The antibody covers a mixed surface on its target, a DUF2187 domain-containing protein from Loigolactobacillus: an acidic loop, a helix with exposed leucines, and strands where lysines sit among hydrophobic side chains. All structures here are modeled, so read every effect on binding as a prediction, not a measurement.

Target: MSKSNAKVGMIVTVKATEDMQAPFKGRIEKVYENAALLTITDYDARDELNVKALHDKIVVSLKQLKKVS

Starting Fv: VH: QVQLQESGPGLVKPSQTLSLTCSFSGFSSDYLRLTFGWIRQPSGKGLEWLAHIGEEDIIDYNPSLKSRLTISKDTSKNQVSLKITSVTAADTAVYFCAHILIIYLAFDYWGQGTLVTVSS VL: DIQMTQSTSSLSASVGDRVTITCRASQSVRSVLNWYQQKPGKAVKLLIYYASSLQSGVPSRFSGSGSGTDYTLTISSLQQEDFATYFCQQFYDLPLTFGQGTKLEIK

The two are predicted to dock like this:
């Protein structure tokens, strides 16, 4: 996803990352040059304790974001 | 290769502020989120978690010490810092920094530690 | 706070022995339990995460098991380099807490 297409409040799908075992959904809180801060909204049960440790927040590359259709 | 190295004052007087720095290197450039923690070990005693810091104001402190602790991260210098105010002899310990791999909920890389002694 | 108890503070063994180290939590940690190895003058090493998963680069003679409140670390055939202090640690809830350690000594 490009910076110009990423908007605060947008719901996105994210592939598994180093911090998350499975794909998840999040809401964009901030957009940076190459990354976004997300609030994690939907996640696989395997990631329940990871999400708690992250305080529901994660920074991910814009390359890993897909708009929910 | 991942490296963590603690730096501290060695000796601190009671009532002063203890300042510690952890220099880190060798993490992949694809990591946008690095989480680090501080753990201490008094001589002949167990390990005590103090605090950890991730990105964007994600900080947790040990509640028993929270009023005296400040953790910070300077990504431009590849450093994590810890301050402990109003130190006493009970703060004498080896201080470790460590990386937290959040997906495993574990301290996967540790520094070798730095000894801090609080003494008059 | 979740207290982690390693009932054995010191254990003597010989090279080739099977060694079991135990760890008990004061309440369930839901397998969010790690094992570390500490040697004097060296960085602490992660051995096992999530109760039973082997960290990359750790020899397969190390294994972990358990659930709920009761966990074990097993070394199937002790080697000379395995003489160290071993700590369990829970990452289930804050504050993060460690067992007091079990020192494994040469017999």
């Amino acid at each position: 996803m490009s910076k110009s297409n990423a908007k605060v409040g947008m719901i996105v799908t994210v592939k598994a990352t180093e911090d998350m075992q499975a794909p998840f959904k999040g809401r964009i809180e901030k957009v940076y040059e190459n990354a976004a801060l997300l609030t994690i909204t939907d996640y696989d049960a395997r990631d329940e304790l990871n999400v708690k440790a992250l305080h529901d927040k994660i920074v991910v590359s814009l390359k890993q974001l897909k708009k929910v259709s | 290769q991942v490296q963590l190295q603690e730096s501290g004052p060695g000796l601190v007087k009671p009532s002063q502020t203890l300042s510690l720095t952890c220099s880190f290197s060798g993490f992949s450039s694809d990591y946008l989120r690095l989480t680090f923690g501080w753990i201490r070990q008094p001589s002949g005693k167990g390990l005590e978690w103090l605090a950890h810091i991730g990105e964007e104001d994600i900080i947790d402190y040990n509640p028993s010490l929270k009023s005296r602790l400040t953790i910070s991260k300077d990504t431009s210098k590849n450093q994590v810092s810890l301050k402990i105010t109003s130190v006493t002899a009970a703060d004498t310990a080896v201080y470790f920094c460590a990386h937290i791999l959040i997906i495993y909920l574990a301290f996967d890389y540790w520094g070798q530690g730095t000894l801090v002694t609080v003494s008059s | 706070d979740i207290q982690m108890t390693q009932s054995t503070s010191s254990l003597s063994a010989s090279v080739g022995d099977r060694v079991t180290i135990t760890c008990r939590a004061s309440q369930s940690v839901r397998s969010v339990l790690n094992w570390y190895q500490q040697k004097p003058g060296k960085a602490v090493k992660l051995l096992i995460y999530y109760a039973s998963s082997l960290q990359s680069g750790v020899p397969s003679r190390f294994s972990g098991s358990g659930s709920g409140t009761d966990y074990t670390l097993t070394i199937s055939s002790l080697q000379q380099e395995d003489f160290a202090t071993y700590f369990c640690q829970q990452f289930y809830d804050l504050p993060l807490t460690f067992g007091q350690g079990t020192k494994l000594e040469i017999k």

Numbering is sequential along each chain, not an antibody scheme. Antibody residues carry VH or VL, and residues without a chain label are the target's. Each mutant is built on the running best and compared with it.

## Mutant 1: VH D60N + L105H

VH Asp60 in CDR-H2 hydrogen-bonds to the target's His55, and VH Leu105 in CDR-H3 rests against Leu49 on the helix. The double mutant is predicted to bind more weakly than the start. It yields no reliable docked structure, so contacts cannot tell us which swap matters.

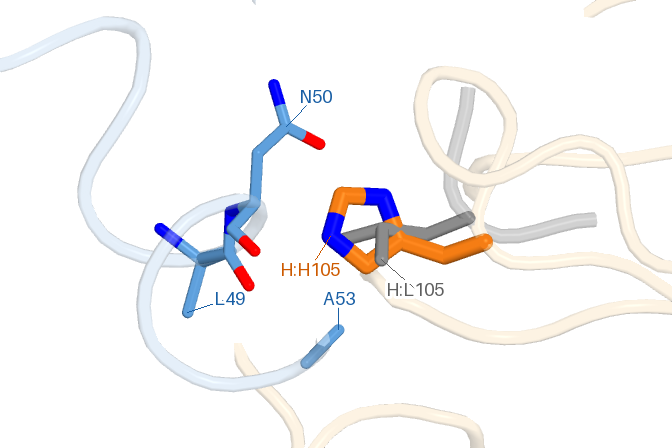
VH L105H beside target Leu49, Asn50 and Ala53, with the old side chain gray, the new one orange and target residues blue. Each close-up shows one of several predicted models, with close polar atoms joined by dashes; the text follows the consensus of the predictions, so the two can differ.

## Mutant 2: VH E55V

VH Glu55 in CDR-H2 lies against Val59 on a target strand. With valine here, the Fv is predicted to bind far more tightly, and this becomes the running best.

VH Val55 touches both Val59 and Lys57. A compact hydrophobic group probably suits this spot better than a carboxylate, which is costly to bury without a partner. Nearby, VH Ser29 gains a hydrogen bond to Glu18, while VH Tyr31, VH Leu32 and VH Arg33 lose packing against Glu18, Ser61 and Leu54, respectively.

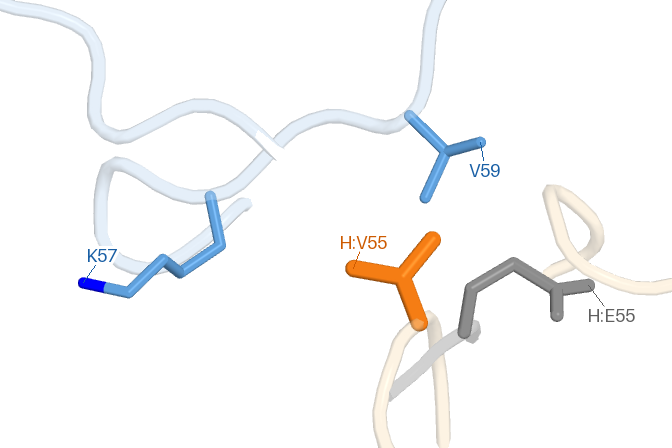
VH E55V with target Lys57 and Val59.

## Mutant 3: VH I103N + VL R30K

VH Ile103 in CDR-H3 sits on Glu18, Asp19 and Gln21 of the acidic loop, while VL Arg30 in CDR-L1 only grazes Glu48. The pair is predicted to be very harmful.

VH Asn103 keeps Asp19 and hydrogen-bonds to Asn50 but leaves Glu18 and Gln21, although VH Leu101 picks up Glu18. VL Lys30 makes no lasting contact. Reduced coverage of the loop may be the cost, but neither swap is tested alone.

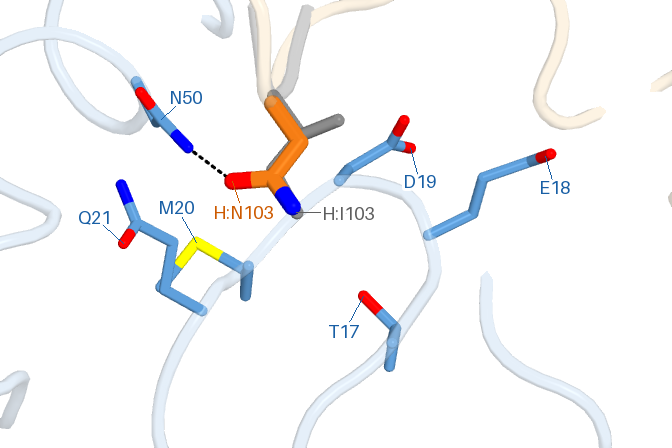
VH I103N with target residues Thr17 to Gln21 and Asn50.

## Mutant 4: VH E56L + L105F

VH Glu56 in CDR-H2 forms a salt bridge with Lys30, hydrogen-bonds to Tyr32 and touches Leu37. VH Leu105 contacts Leu49. This mutant is predicted to bind much more weakly, and its placement on the target is uncertain. Leucine cannot replace the glutamate's polar bonds, and phenylalanine might crowd the helix, so either could contribute.

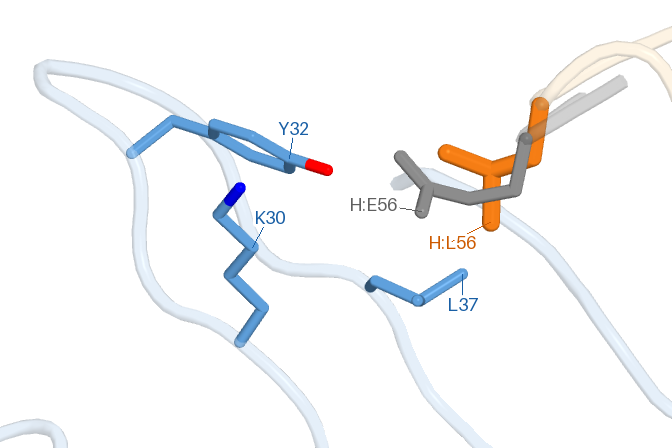
VH E56L near target Lys30, Tyr32 and Leu37.

## Mutant 5: VH V55Y + I103L

VH Val55 contacts Lys57 and Val59, and VH Ile103 contacts Glu18, Asp19 and Gln21. Changing both is predicted to weaken binding greatly.

Yet both new residues touch more of the target. VH Tyr55 adds Leu54, Ile58 and a hydrogen bond to Asp19, and VH Leu103 adds Met20. The contacts don't explain the loss, though fitting a large ring into the valine's space could introduce strain.

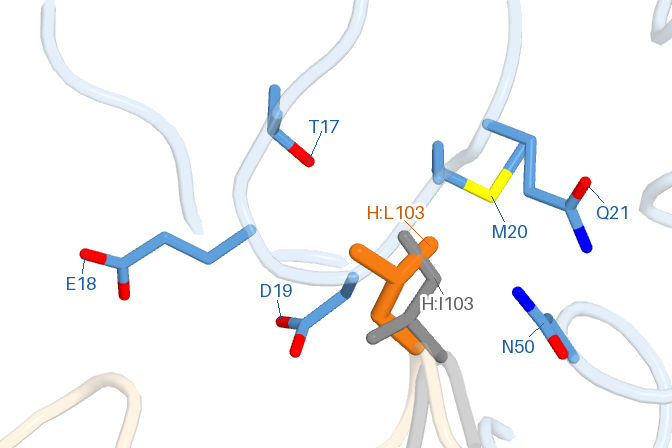
VH I103L against target residues Thr17 to Gln21 and Asn50.

## Mutant 6: VH L105T

This time VH Leu105, the partner of Leu49, changes alone. The swap is predicted to be harmful.

Threonine loses Leu49 and only brushes Asn50. Other contacts appear: VH Ile102 with Ala53, VL Val32 with Leu49, and a backbone hydrogen bond between VL Tyr92 and Lys52. They apparently fail to make up for the hydrophobic contact between two leucines.

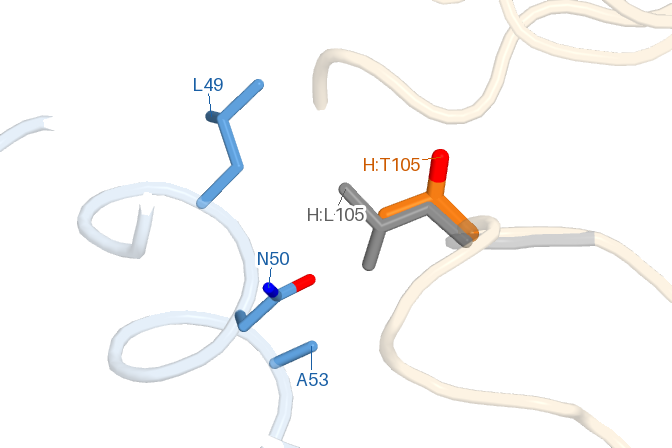
VH L105T beside target Leu49, Asn50 and Ala53.

## Mutant 7: VH I102L + L105Y

In CDR-H3, VH Ile102 spans loop and helix, touching Asp19, Asn50 and Leu54, while VH Leu105 meets Leu49. Predicted binding is far weaker, and no dependable complex emerges. Altered branching at the first position or extra bulk at the second may spoil a close fit.

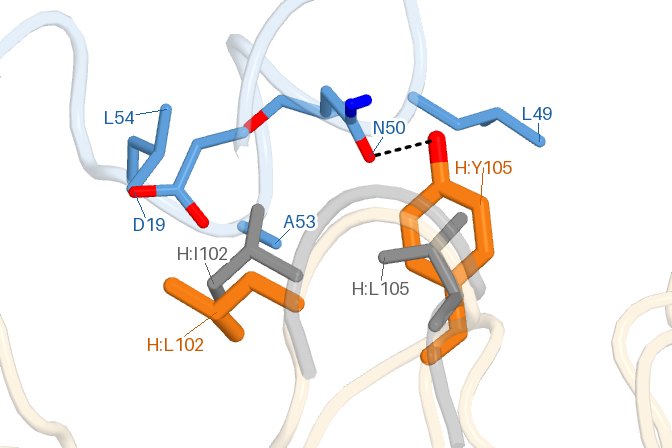
VH I102L + L105Y with target Asp19, Leu49, Asn50, Ala53 and Leu54.

## Mutant 8: VL F91V

VL Phe91 in CDR-L3 makes only glancing contact with Ala53. Valine here is predicted to be very harmful.

VL Val91 has no steady contact with the target. VH Leu105 shifts from Leu49 to Ala53, and VL Val32 takes up Leu49. This suggests that the ring supports CDR-H3, which would let it matter while hardly touching the target itself.

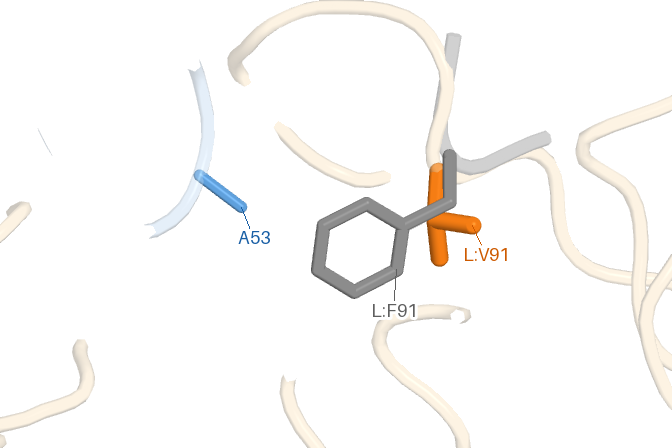
VL F91V next to target Ala53.

## Mutant 9: VH D60H

VH Asp60 both leans on His55 and hydrogen-bonds to it. The histidine mutant is predicted to bind much more weakly. Its binding geometry is unresolved, but a single swap ties the loss to this position. A small carboxylate is plausibly a better partner for His55 than a second imidazole ring.

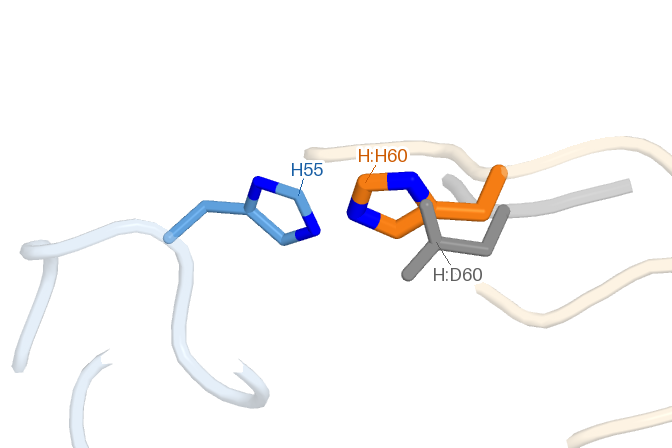
VH D60H facing target His55.

## Mutant 10: VH S29R + I58V

VH Ser29 in CDR-H1 hydrogen-bonds to Glu18, and VH Ile58 in CDR-H2 lies across His55 and Lys57. Together the swaps are predicted to be harmful.

VH Arg29 forms salt bridges with Glu18 and Asp19, and VH Val58 keeps both neighbors, so the contacts offer no clear explanation. Exposed salt bridges often contribute little, and valine may fill the space less well.

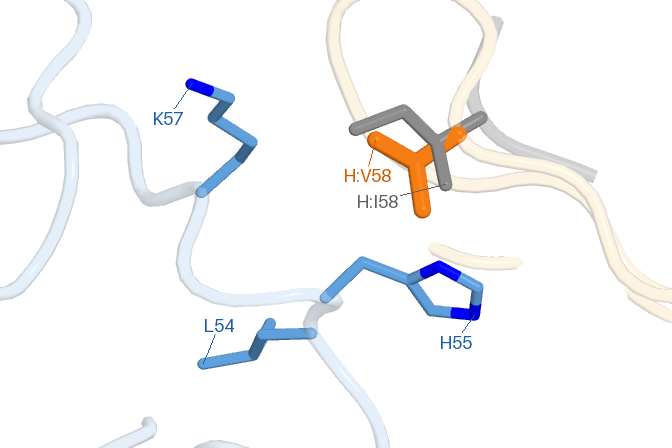
VH I58V with target Leu54, His55 and Lys57.

## Mutant 11: VH I102K

VH Ile102 nestles among Asp19, Asn50 and Leu54. With lysine in its place, the Fv is predicted to bind far more weakly and cannot be placed reliably. Although Asp19 is close, the site probably rewards hydrophobic packing and penalizes a partly buried charge.

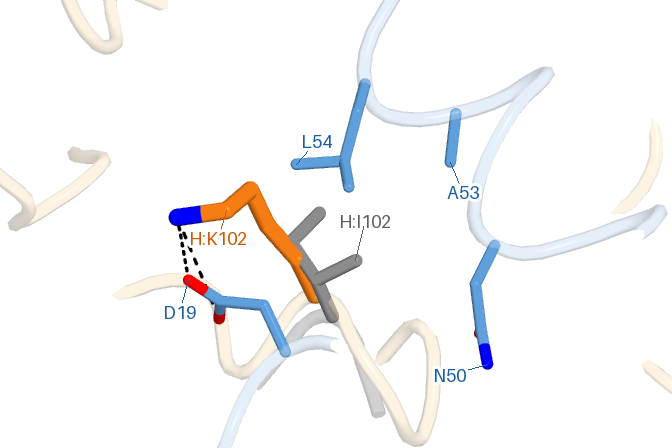
VH I102K among target Asp19, Asn50, Ala53 and Leu54.

## Mutant 12: VH D60T + VL Y50L

VH Asp60 bonds to His55, while VL Tyr50 in CDR-L2 skims Gln21 and Asn50. The combination is predicted to be strongly harmful, with no trustworthy structure to inspect. Losing the aspartate would fit mutant 9, but the VL swap may add to the damage.

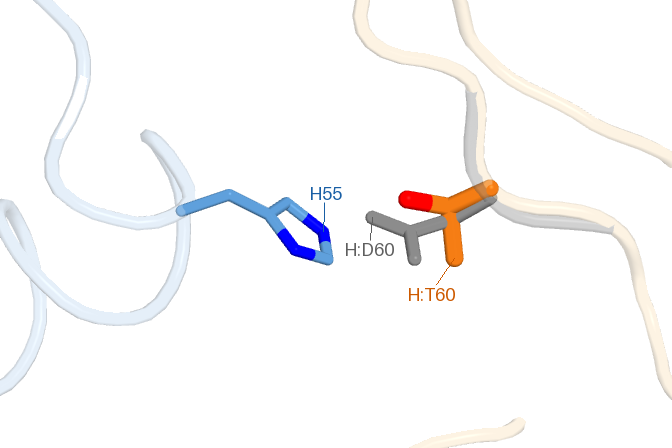
VH D60T near target His55, with the mutant laid onto the earlier design's pose.

## Mutant 13: VH E56R + D60K

Both swaps reverse a charge: VH Glu56 pairs with Lys30 and bonds to Tyr32, and VH Asp60 bonds to His55. The result is predicted to bind much more weakly.

VH Arg56 still touches Leu37 and VH Lys60 still touches His55, but the salt bridge and hydrogen bonds are gone. This lysine-bearing side of the target seems to prefer acidic partners.

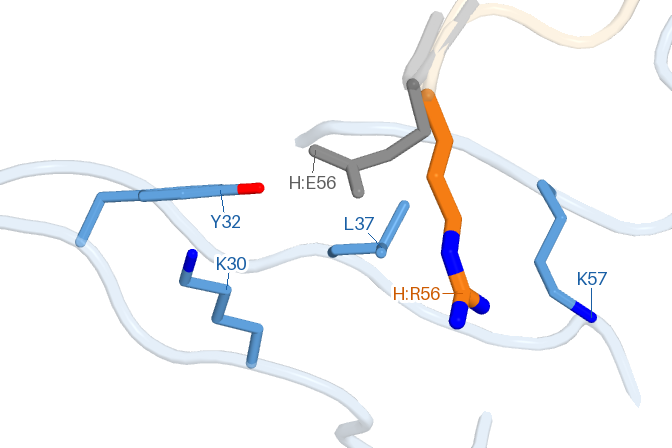
VH E56R with target Lys30, Tyr32, Leu37 and Lys57.

## Mutant 14: VH I102M

VH Ile102, which contacts Asp19, Asn50 and Leu54, becomes longer and unbranched. This is predicted to be harmful, though less so than lysine.

Methionine keeps Asp19 and Leu54 but trades Asn50 for Ala53. Staying hydrophobic likely limits the damage, while the stiffer isoleucine appears to fit better.

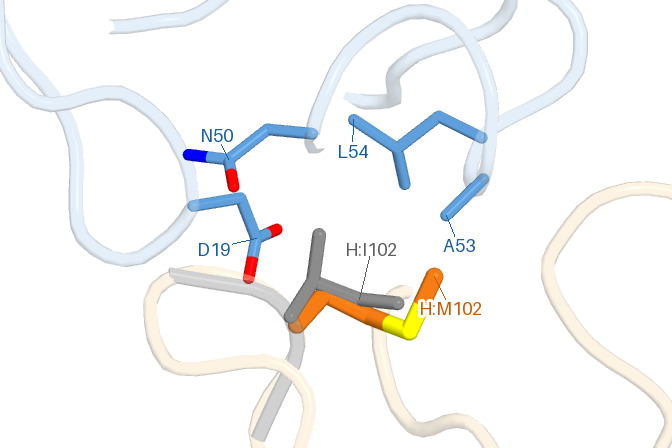
VH I102M among target Asp19, Asn50, Ala53 and Leu54.

## Mutant 15: VH D30N + I103R

VH Asp30 in CDR-H1 has no stable target contact, and VH Ile103 rests on Glu18, Asp19 and Gln21. This mutant is predicted to bind more tightly, so both swaps join VH E55V in the running best.

VH Arg103 preserves that packing and adds hydrogen bonds to the backbone of Thr17 and Met20, while VH Asn30 just reaches Ala35. Elsewhere, VH Leu32 gains Val59, VH Arg33 gains Asp19 and VH Val55 gains Ile58, though VH Glu56 loses its bond to Tyr32.

Arginine's long stem and hydrogen-bonding tip look well matched to the loop. However, both swaps make the Fv more positive, which may suit the acidic patch, and neither can take the credit alone.

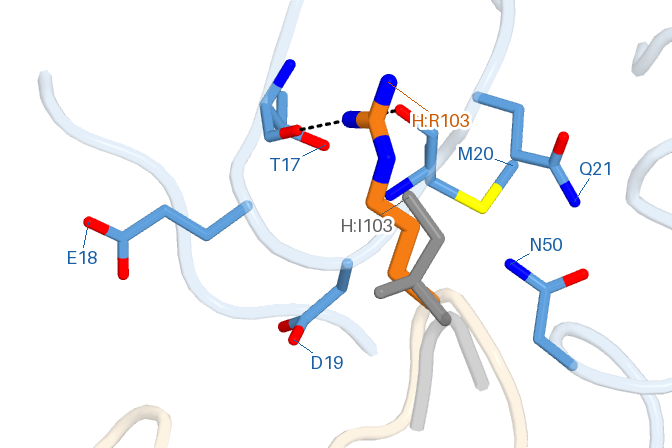
VH I103R against target residues Thr17 to Gln21 and Asn50.

## Mutant 16: VH S29Y + I58T

VH Ser29 still hydrogen-bonds to Glu18, and VH Ile58 still covers His55 and Lys57. Predicted binding is weaker than for the new running best.

VH Tyr29 touches Glu18 without the hydrogen bond, VH Thr58 keeps both neighbors, and VH Arg33 loses its packing against Glu18 and Asp19. A looser hold on the loop or threonine's smaller hydrophobic surface could be responsible.

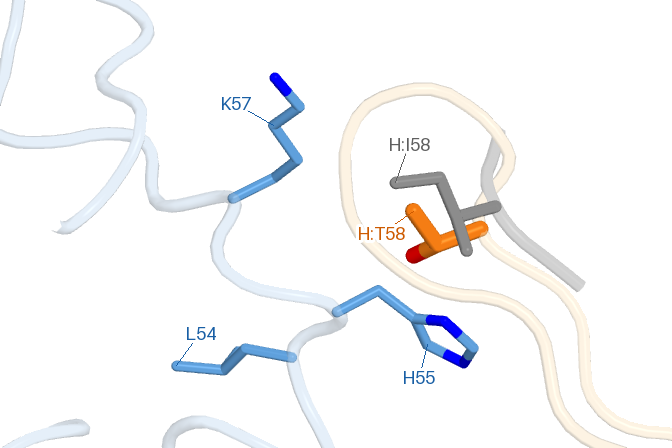
VH I58T with target Leu54, His55 and Lys57.

## Mutant 17: VH S29E + Y104A

VH Ser29 bonds to Glu18, and VH Tyr104 in CDR-H3 lies against Gln21. Replacing them is predicted to be harmful.

Neither new residue holds a target contact. VH Leu101 gains Glu18, but VH Arg33 loses packing with Asp19 and VH Val55 with Ile58. Repulsion between the new glutamate and the acidic loop is one plausible cause, and the missing ring is another.

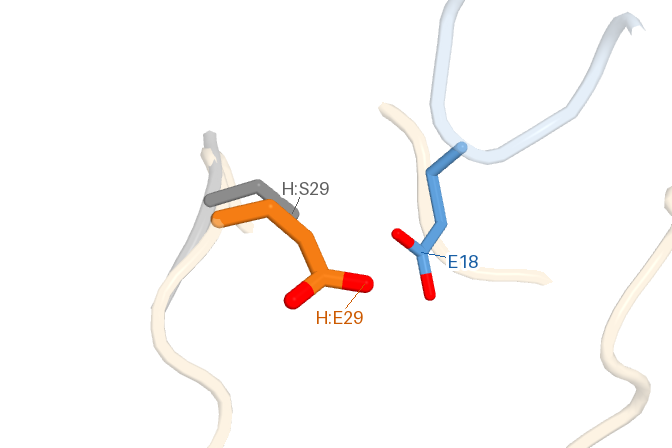
VH S29E near target Glu18.

## The resulting design

The best design overall is mutant 15, which carries VH D30N + E55V + I103R. It is predicted to bind far more tightly than the start, and its interface is modeled with confidence.

Final Fv: VH: QVQLQESGPGLVKPSQTLSLTCSFSGFSSNYLRLTFGWIRQPSGKGLEWLAHIGVEDIIDYNPSLKSRLTISKDTSKNQVSLKITSVTAADTAVYFCAHILIRYLAFDYWGQGTLVTVSS VL: DIQMTQSTSSLSASVGDRVTITCRASQSVRSVLNWYQQKPGKAVKLLIYYASSLQSGVPSRFSGSGSGTDYTLTISSLQQEDFATYFCQQFYDLPLTFGQGTKLEIK

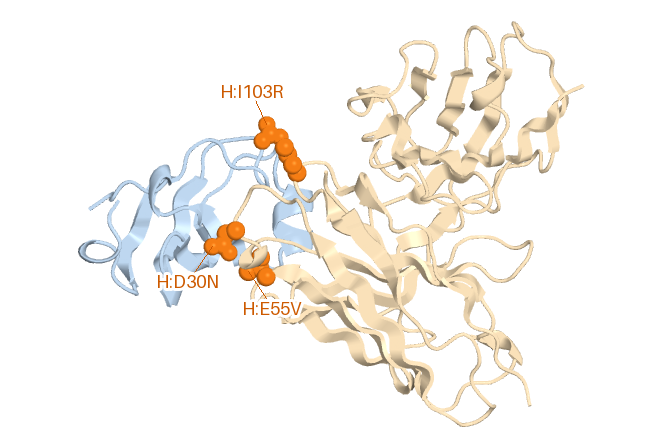
The whole final complex, with the target pale blue, the Fv pale orange and the side chains changed by VH D30N + E55V + I103R as orange spheres.

## What this target wants

Over the strands, the predictions favor a small hydrophobic residue against Val59, and VH Val55 gives the largest predicted gain. Around it they favor acids with specific partners, VH Glu56 for Lys30 and VH Asp60 for His55, with VH Ile58 lying over His55 and Lys57.

At the acidic loop, they favor hydrogen-bond donors and positive charge. VH Ser29 bonds to Glu18, VH Arg33 forms salt bridges with Glu18 and Asp19, and VH Arg103, tested only alongside VH Asn30, reaches the backbone. VH Tyr104 covers Gln21.

Along the helix, they favor branched aliphatic side chains, VH Ile102 on Leu54 and VH Leu105 on Leu49, probably supported by VL Phe91. VL Tyr92 also meets Leu49, and VL Asp93 pairs with Lys52.

The predictions argue against glutamate at VH position 55, lysine at VH position 102, threonine at VH position 105, shrinking VL Phe91, and replacing the acids that face Lys30 and His55. Extra contacts are not enough either, since several mutants gain them and are still predicted to bind more weakly.